# Fitting a nanobody to the glycine cleavage system H protein

The chemical problem on this face of the Synechococcus glycine cleavage system H protein is to cover hydrophobic surface while accommodating the charges around it. Target P20, I25, V79, P107, P110 and M113 offer nonpolar packing, but they share the site with acidic E8, D22, E23 and E114 and with basic R10. All structures and outcomes here are computed, and none has been measured.

The target sequence is: MALTFPAELRYADSHEYAGPSDEGIKVGISAFAVDQLGDIVFVELPEVGASIEKGSSFGTVESVKAVEEMYAPVSGTVVAANQAVIDTPELLQNDPYQEGWLLKITPADPSQMEQLMDATSYSAKVEGGS

The starting nanobody is: QVQLVESGGGLVQAGGSLRLSCTASGYISNFLEMAWYRQAPGKERELVAAIYRSGRTHYADSVKGRFTISRDNTKNTVSLQMDSLKPEDTAVYYCNALYFDEGEGPPEFFWGQGTQVTVSS

Structure prediction before any mutation:
């Protein structure tokens, strides 16, 4: 199954993404991260109003194989957390980009978006063995 | 080419009001978010308020109940009504817009040049 990495998103080394949404910057994990995790059974997210810091954990994802921390790709304030994914983690597993988004944030420092990889660079990194 | 022009800053006594305005060039449908940030001397720039294309708003805790952000899509303008001003609101206020044109890659943020707001005791 070929993995996709939408061109409108930017990606962190730790496999989180940031991109456009109707209410701020959408944050989630890439299809590569989902593929590595396998069957996802639990997702923990911060509350609306919480502050997240670039590079620090904002939540966890648990699969049958592992529990992994998810790291904020940019700093900001949480304006939405996807309760549908919390209730039904399979949404993240099946489509991490549309139904499986995790947070929407208002960035504290929009310039941090420029520090993330574009889809071409990210695709090369994960296909090249990381 | 997106450009943002702020106006409305100035000097005001504590307890007073000001209204900031920011007009954007470009296609209104491509602005997903418009926001005000501020930077006081010696401090990092901070978010004050944001308004999304949906009309939903977000405010920093320090300004909730005192500041109101609004957007006029027919004029491509975002405004910040600032009431009950305090000396700690003194800062340069920057308009910011999140611009996204589908098919053109990731979104871009654009900044205005800033407008000074000074609140005296």
């Amino acid at each position: 199954m070929a993995l996709t990495f939408p061109a409108e998103l930017r990606y962190a080394d730790s496999h989180e993404y940031a991109g456009p949404s109707d209410e701020g910057i959408k944050v989630g994990i890439s299809a590569f991260a989902v593929d590595q995790l396998g069957d996802i059974v639990f997702v923990e997210l911060p509350e609306v109003g919480a502050s997240i810091e670039k590079g620090s954990s904002f939540g966890t994802v648990e699969s049958v194989k592992a529990v992994e921390e998810m790291y904020a790709p940019v700093s900001g304030t949480v304006v939405a957390a996807n309760q549908a994914v919390i209730d039904t983690p399979e949404l993240l597993q099946n489509d991490p980009y549309q139904e499986g988004w995790l947070l929407k944030i208002t960035p504290a420092d929009p310039s941090q978006m420029e520090q993330l990889m574009d889809a071409t660079s990210y695709s090369a990194k994960v296909e090249g063995g990381s | 080419q997106v450009q943002l022009v702020e106006s409305g800053g100035g000097l005001v006594q504590a307890g007073g009001s000001l209204r900031l305005s920011c007009t954007a060039s470009g296609y209104i449908s491509n602005f997903l978010e418009m926001a005000w940030y501020r930077q006081a001397p010696g401090k990092e720039r901070e978010l004050v308020a944001a308004i999304y294309r949906s009309g939903r708003t977000h405010y920093a805790d320090s300004v909730k109940g005192r500041f109101t952000i609004s957007r006029d899509n027919t004029k491509n303008t975002v405004s910040l009504q600032m009431d009950s001003l305090k000396p700690e609101d003194t800062a340069v206020y920057y308009c910011n817009a999140l611009y996204f044109d589908e098919g053109e890659g990731p979104p871009e943020f654009f900044w205005g040049q800033g407008t000074q707001v000074t609140v005296s005791s």

Residues are numbered sequentially along each chain, without an antibody numbering scheme. At the start, the binder's CDR2 lies against target E23, G24 and T106, its CDR3 stretches from target E8 to P110, and framework Y37, L47 and W111 add contacts around target T106 to P110. Each variant is built on the running best and compared with it.

## E108->N

Predicted binding improves after E108->N. Neither side chain holds a steady contact with the target from this CDR3 position, so the contacts do not explain the gain. Shedding a negative charge near a rather acidic surface may help. The swap is carried forward.

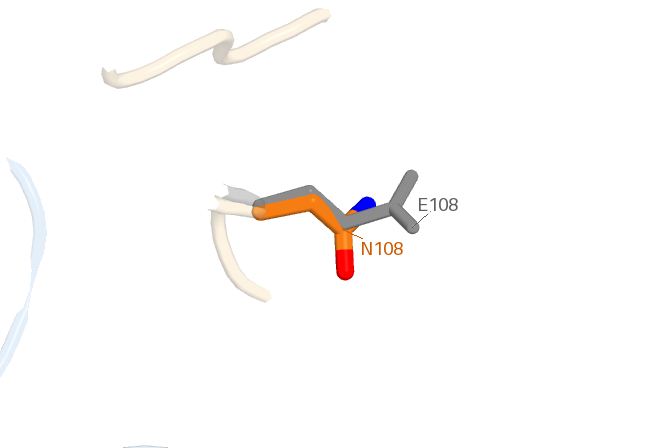
E108->N, with no target residue near enough to draw; in all close-ups the old side chain is gray, the new one orange and target residues blue. The close-ups each come from a single predicted structure, whose polar contacts are dashed; the text follows the consensus of the predictions, so the two can differ.

## F100->L

Against the running best, F100->L is predicted to make a much poorer binder. In CDR3, the phenylalanine rests on both target E8 and P20, whereas leucine reaches only P20. Binder P106 also loses target E8, and binder Y37 loses target P110. A broad, flat ring seems necessary to span this patch, so F100 stays.

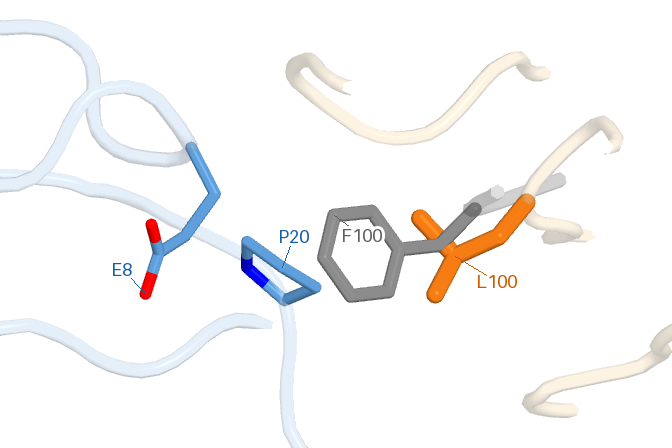
F100->L beside target E8 and P20.

## E33->T

The model places E33->T about level with the running best. This CDR1 glutamate only grazes target G24, T106 and P107, and threonine just brushes G24. Binder Y52, L98 and P106 each give up a packing contact, at no evident net cost. The glutamate appears to contribute little in this pose, but the swap offers no gain and is dropped.

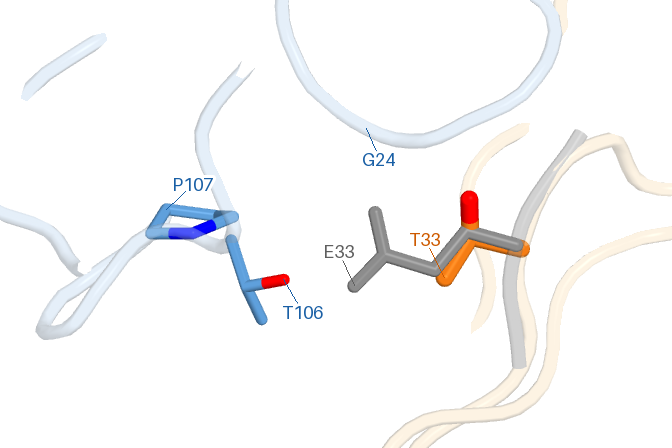
E33->T with target G24, T106 and P107.

## L32->V + F100->Y

The L32->V + F100->Y pair severely compromises predicted affinity. Beforehand, L32 in CDR1 and F100 both lean on target P20, with F100 also covering target E8. Afterwards the model cannot place the binder with confidence. Valine may be too short, or the added hydroxyl awkward, but this variant cannot separate the two. Neither is kept.

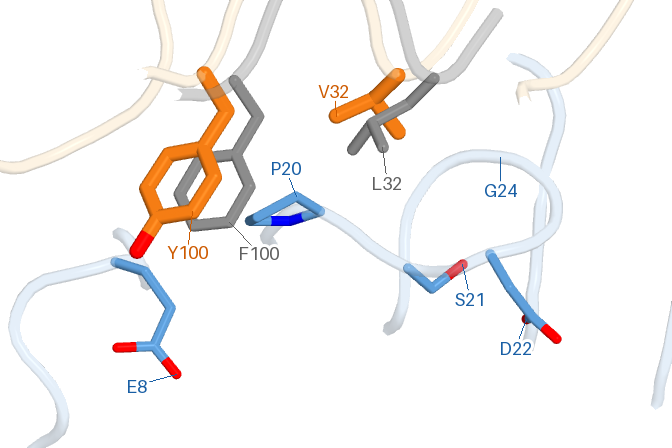
L32->V + F100->Y near target E8, P20, S21, D22 and G24.

## Y52->K

With Y52->K, computed binding comes out about equal to the running best. The CDR2 tyrosine packs against target E23 and G24 and hydrogen-bonds to target T106. Lysine keeps the E23 packing and the hydrogen bond but loses G24, while binder H58 lets go of target V79. Its long chain and terminal amine apparently stand in for much of what tyrosine does. Y52 remains.

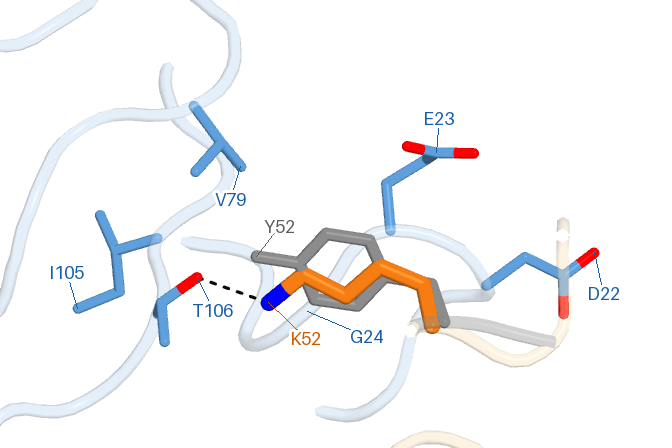
Y52->K among target D22, E23, G24, V79, I105 and T106.

## L98->V

Per the model, L98->V probably lowers affinity sharply. The CDR3 leucine sits against target I25, and with valine there is no reliable pose to inspect. Valine is shorter and branches next to the backbone, so it plausibly falls short of that hydrophobic partner. Leucine is retained.

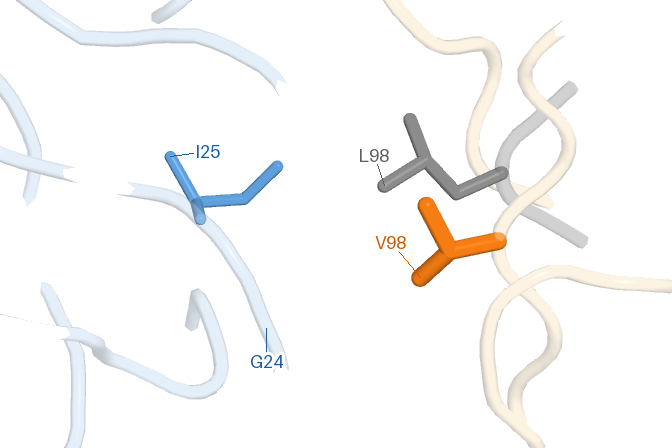
L98->V next to target G24 and I25.

## P106->T

Modelled binding deteriorates greatly after P106->T. This CDR3 proline packs against target E8 and R10, while threonine only skims R10. Binder F100 trades target E8 for G19, I25 and M113, binder P107 leaves target P20, and binder Y37 leaves target P110. Such spreading changes suggest that the proline ring holds the loop in shape, and the swap is discarded.

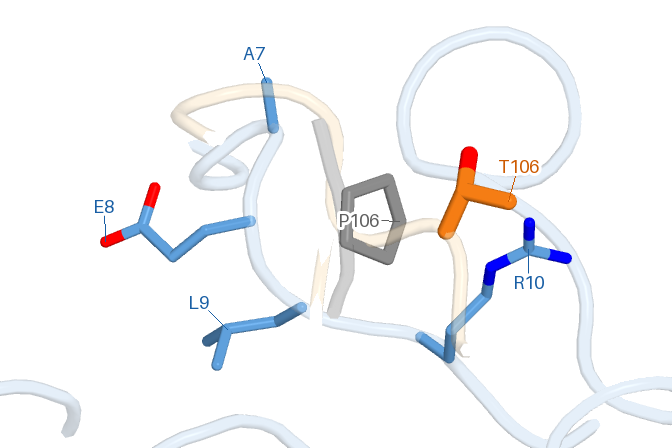
Binder P106->T alongside target A7, E8, L9 and R10.

## N96->P + F109->Y

N96->P + F109->Y is expected to leave the binder far poorer than the running best. Both positions are in CDR3. N96 has only a glancing contact with target P110, which proline loses. F109 covers target I25, P107, P110 and M113, and tyrosine keeps just the last two. Binder H58, L98 and F100 lose packing as well. Proline could distort the base of the loop, or the hydroxyl could suit a nonpolar patch badly; the cause is unresolved, and both swaps are dropped.

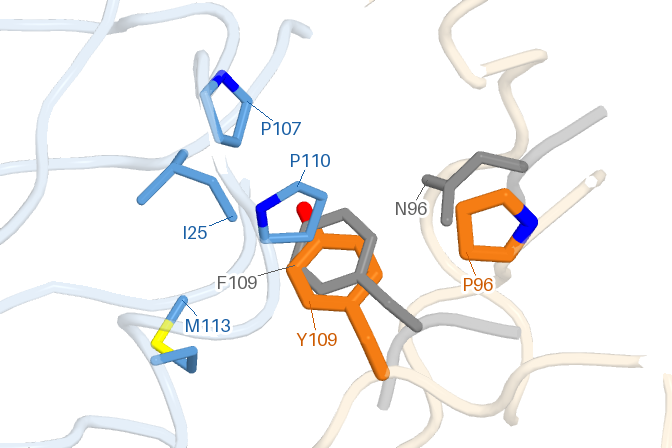
N96->P + F109->Y with target I25, P107, P110 and M113.

## Y52->R

The prediction puts Y52->R far below the running best. Tyrosine's contacts with target E23, G24 and T106 give way to a complex with no dependable pose. Since lysine is tolerated here, positive charge alone is an unlikely cause. The broad guanidinium group may be harder to fit, though no contacts are available to confirm it. Tyrosine stays.

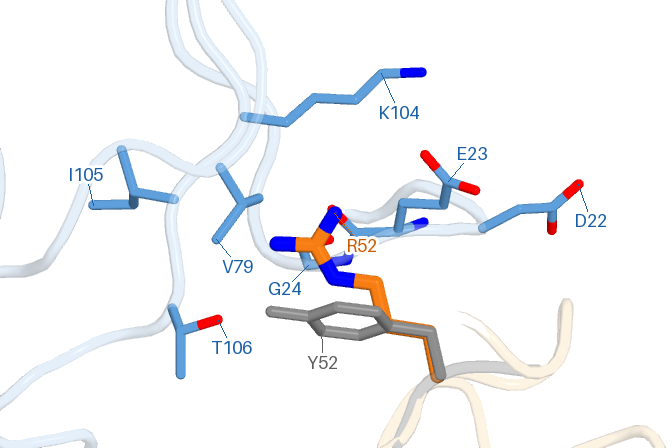
Y52->R, laid onto the earlier design's pose, with target D22, E23, G24, V79, K104, I105 and T106.

## F109->R

The F109->R swap leaves predicted affinity roughly unchanged. The pose shifts, and of phenylalanine's packing on target I25, P107, P110 and M113, arginine keeps only P110. It hydrogen-bonds to the backbone of target P107, a bond that binder Y37 loses along with its P110 packing. Binder L47 also leaves target T106. In exchange, binder Y52 reaches target V79 and binder R53 engages target D22. The gains seem to offset the losses, and F109 is kept.

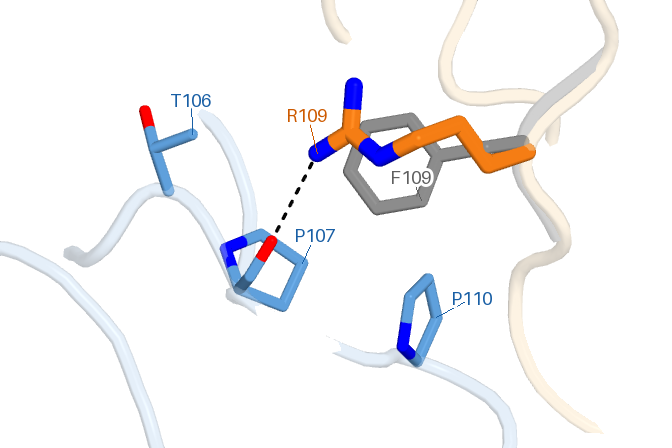
F109->R, with the old binder laid onto the new pose, near target T106, P107 and P110.

## P107->I

With P107->I, predicted binding is much stronger than for the running best. The binder's CDR3 proline touches only target P20. Isoleucine packs against target R10, G19, P20 and M113, and its backbone hydrogen-bonds to the backbone of target E8 and to R10. Proline has no amide hydrogen to donate, so the swap probably both frees the main chain to pair and supplies a larger hydrophobic side chain.

Nearby, binder F109 moves off target I25 and P107 and onto S111 and E114, while binder N96 settles against target P110. This variant, carrying N108 and I107, becomes the running best.

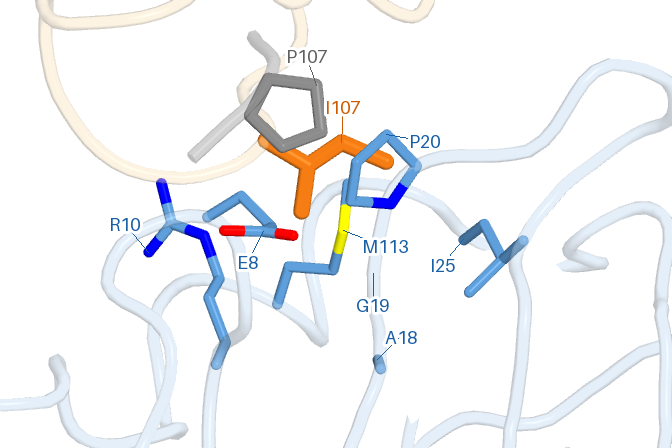
Binder P107->I among target E8, R10, A18, G19, P20, I25 and M113.

## F109->K

According to the model, F109->K probably costs a great deal of affinity. Phenylalanine now lies along the target helix, over P110, S111, M113 and E114. Lysine keeps only P110 and bonds to the target P107 backbone as the pose shifts. Binder Y37 loses both its contacts and H58 leaves target T106, although binder E33 and Y52 gain contacts. Arginine does something similar without penalty, but in the design lacking I107, so the ring may matter more now that it covers the helix. The swap is dropped.

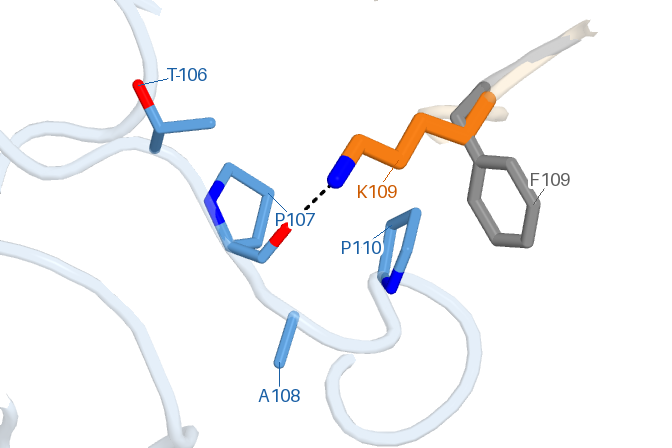
F109->K, with the old binder laid onto the new pose, beside target T106, P107, A108 and P110.

## I107->S + N108->E

Computed binding falls steeply after I107->S + N108->E. Serine keeps only the packing on target P20 and makes neither of isoleucine's backbone hydrogen bonds. In the running best, N108 hydrogen-bonds to target R10, but glutamate finds no steady partner despite its complementary charge. Serine has an amide hydrogen too, which hints that side-chain bulk helps seat the backbone, although the second swap clouds that reading. Neither is kept.

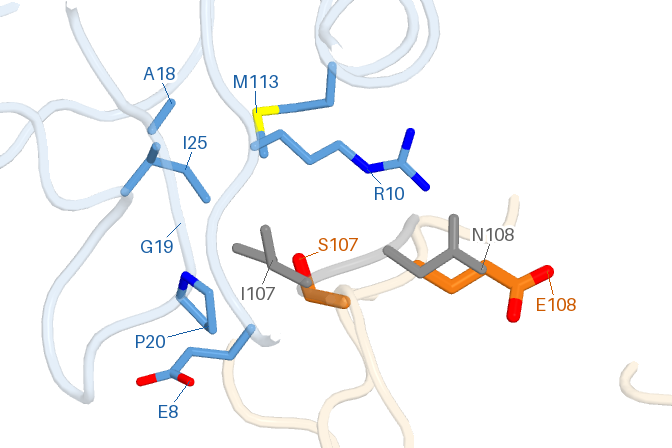
I107->S + N108->E with target E8, R10, A18, G19, P20, I25 and M113.

## E33->M + N108->E

Relative to the running best, E33->M + N108->E is predicted to give a much poorer binder. Methionine turns the light touches of E33 into packing on target P107. At binder position 108, however, the hydrogen bond to target R10 disappears again, and neighboring I107 loses target R10 and M113. Glutamate at 108 is a reasonable suspect, given the first variant, but methionine is never tested alone. Both are discarded.

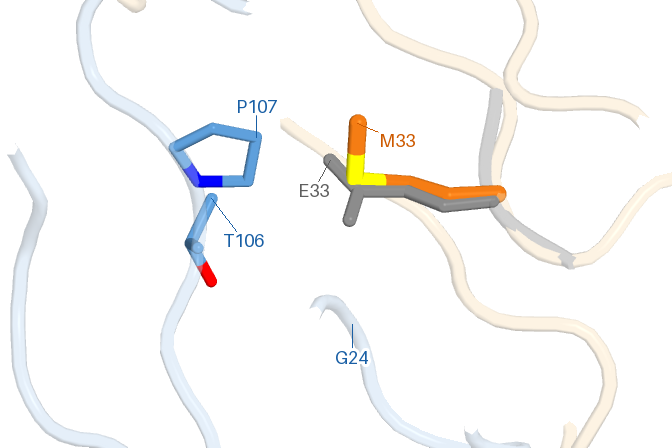
The E33->M swap of this pair, with target G24, T106 and P107.

## Y52->F + F100->Y

The model ranks Y52->F + F100->Y above the running best. F52 gives up the hydrogen bond to target T106 and packs against it instead, adding target V79 while keeping E23 and G24. Binder E33 now hydrogen-bonds to T106, and binder R53 gains packing and a backbone hydrogen bond with target D22. Y100 covers target E8 and P20 just as phenylalanine does.

The visible changes cluster around position 52, but neither swap can be credited alone. Tyrosine is evidently acceptable at 100, which casts suspicion on valine in L32->V + F100->Y, albeit in a different background. Both new swaps are carried forward.

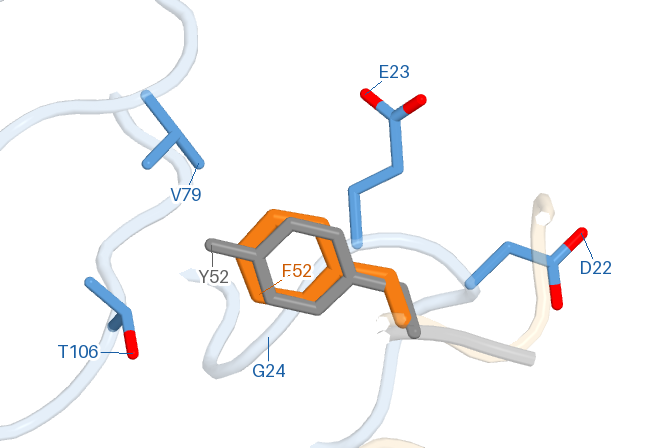
The Y52->F swap of this pair, with target D22, E23, G24, V79 and T106.

## F52->L + R56->N

The F52->L + R56->N pair greatly weakens predicted affinity. Of the ring's partners, target E23, G24, V79 and T106, leucine retains only E23. Also in CDR2, asparagine replaces arginine's packing and salt bridge on target E23 with a neutral hydrogen bond. The binder's E33 bond to target T106 and its R53 contacts with target D22 vanish too. Lost coverage and lost charge pairing could each be responsible, and both swaps are dropped.

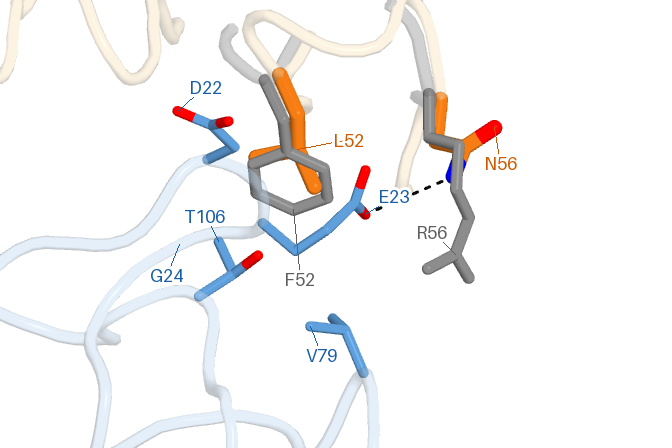
F52->L + R56->N near target D22, E23, G24, V79 and T106.

## F109->H

With F109->H, modelled binding comes out far weaker than for the running best. Histidine holds target P110 and S111 but loses M113 and E114. Binder Y37 slips off target P110 and F52 off target T106, and new packing by binder E33, L47 and H58 does not appear to compensate. The smaller, more polar ring probably covers the helix less well, so phenylalanine stays.

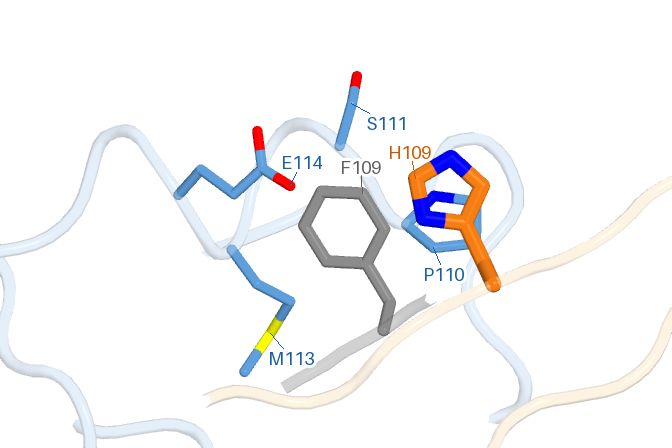
F109->H against target P110, S111, M113 and E114.

## The resulting design and what the target asks for

The best design overall carries Y52->F + F100->Y + P107->I + E108->N. It is predicted to bind far better than the starting nanobody, and its interface is modelled with confidence.

Its sequence is: QVQLVESGGGLVQAGGSLRLSCTASGYISNFLEMAWYRQAPGKERELVAAIFRSGRTHYADSVKGRFTISRDNTKNTVSLQMDSLKPEDTAVYYCNALYYDEGEGPINFFWGQGTQVTVSS

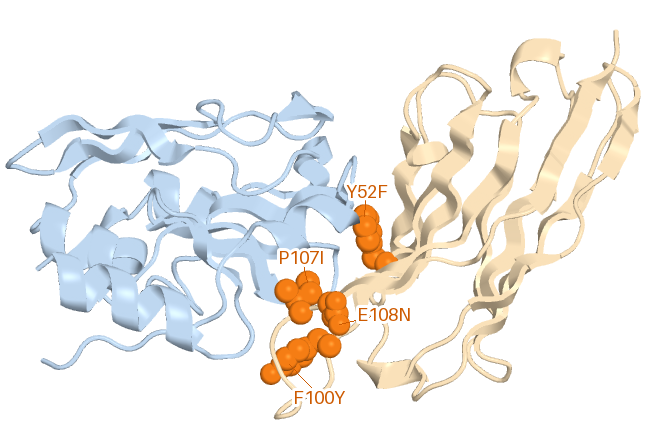
The whole final complex, with the target pale blue, the binder pale orange and the side chains that differ from the start as orange spheres.

The predictions favor an interface carried largely by CDR3. Binder position 107 does best with a bulky hydrophobic residue that packs between target R10, G19, P20 and M113 while its backbone pairs with target E8. Beside it, the model prefers proline at 106 and a neutral asparagine at 108 that can bond to target R10. It also favors an aromatic ring at 100 over target E8 and P20, leucine at 98 against target I25, and phenylalanine at 109 along the target helix.

In CDR2, the favored arrangement has F52 over target G24, V79 and T106, with R53 and R56 forming salt bridges to target D22 and E23, though this evidence comes from paired swaps. Binder L32 on target P20, E33 on target T106 and framework Y37 on target P107 and P110 complete the fit.

The predictions argue against smaller side chains at binder positions 98 and 100, and possibly at 32. They also disfavor threonine at 106, glutamate at 108, arginine at 52 and, once I107 is present, lysine or histidine at 109. Despite the site's acidity, no added positive charge improves predicted binding; the model favors close hydrophobic packing supported by well-placed hydrogen bonds.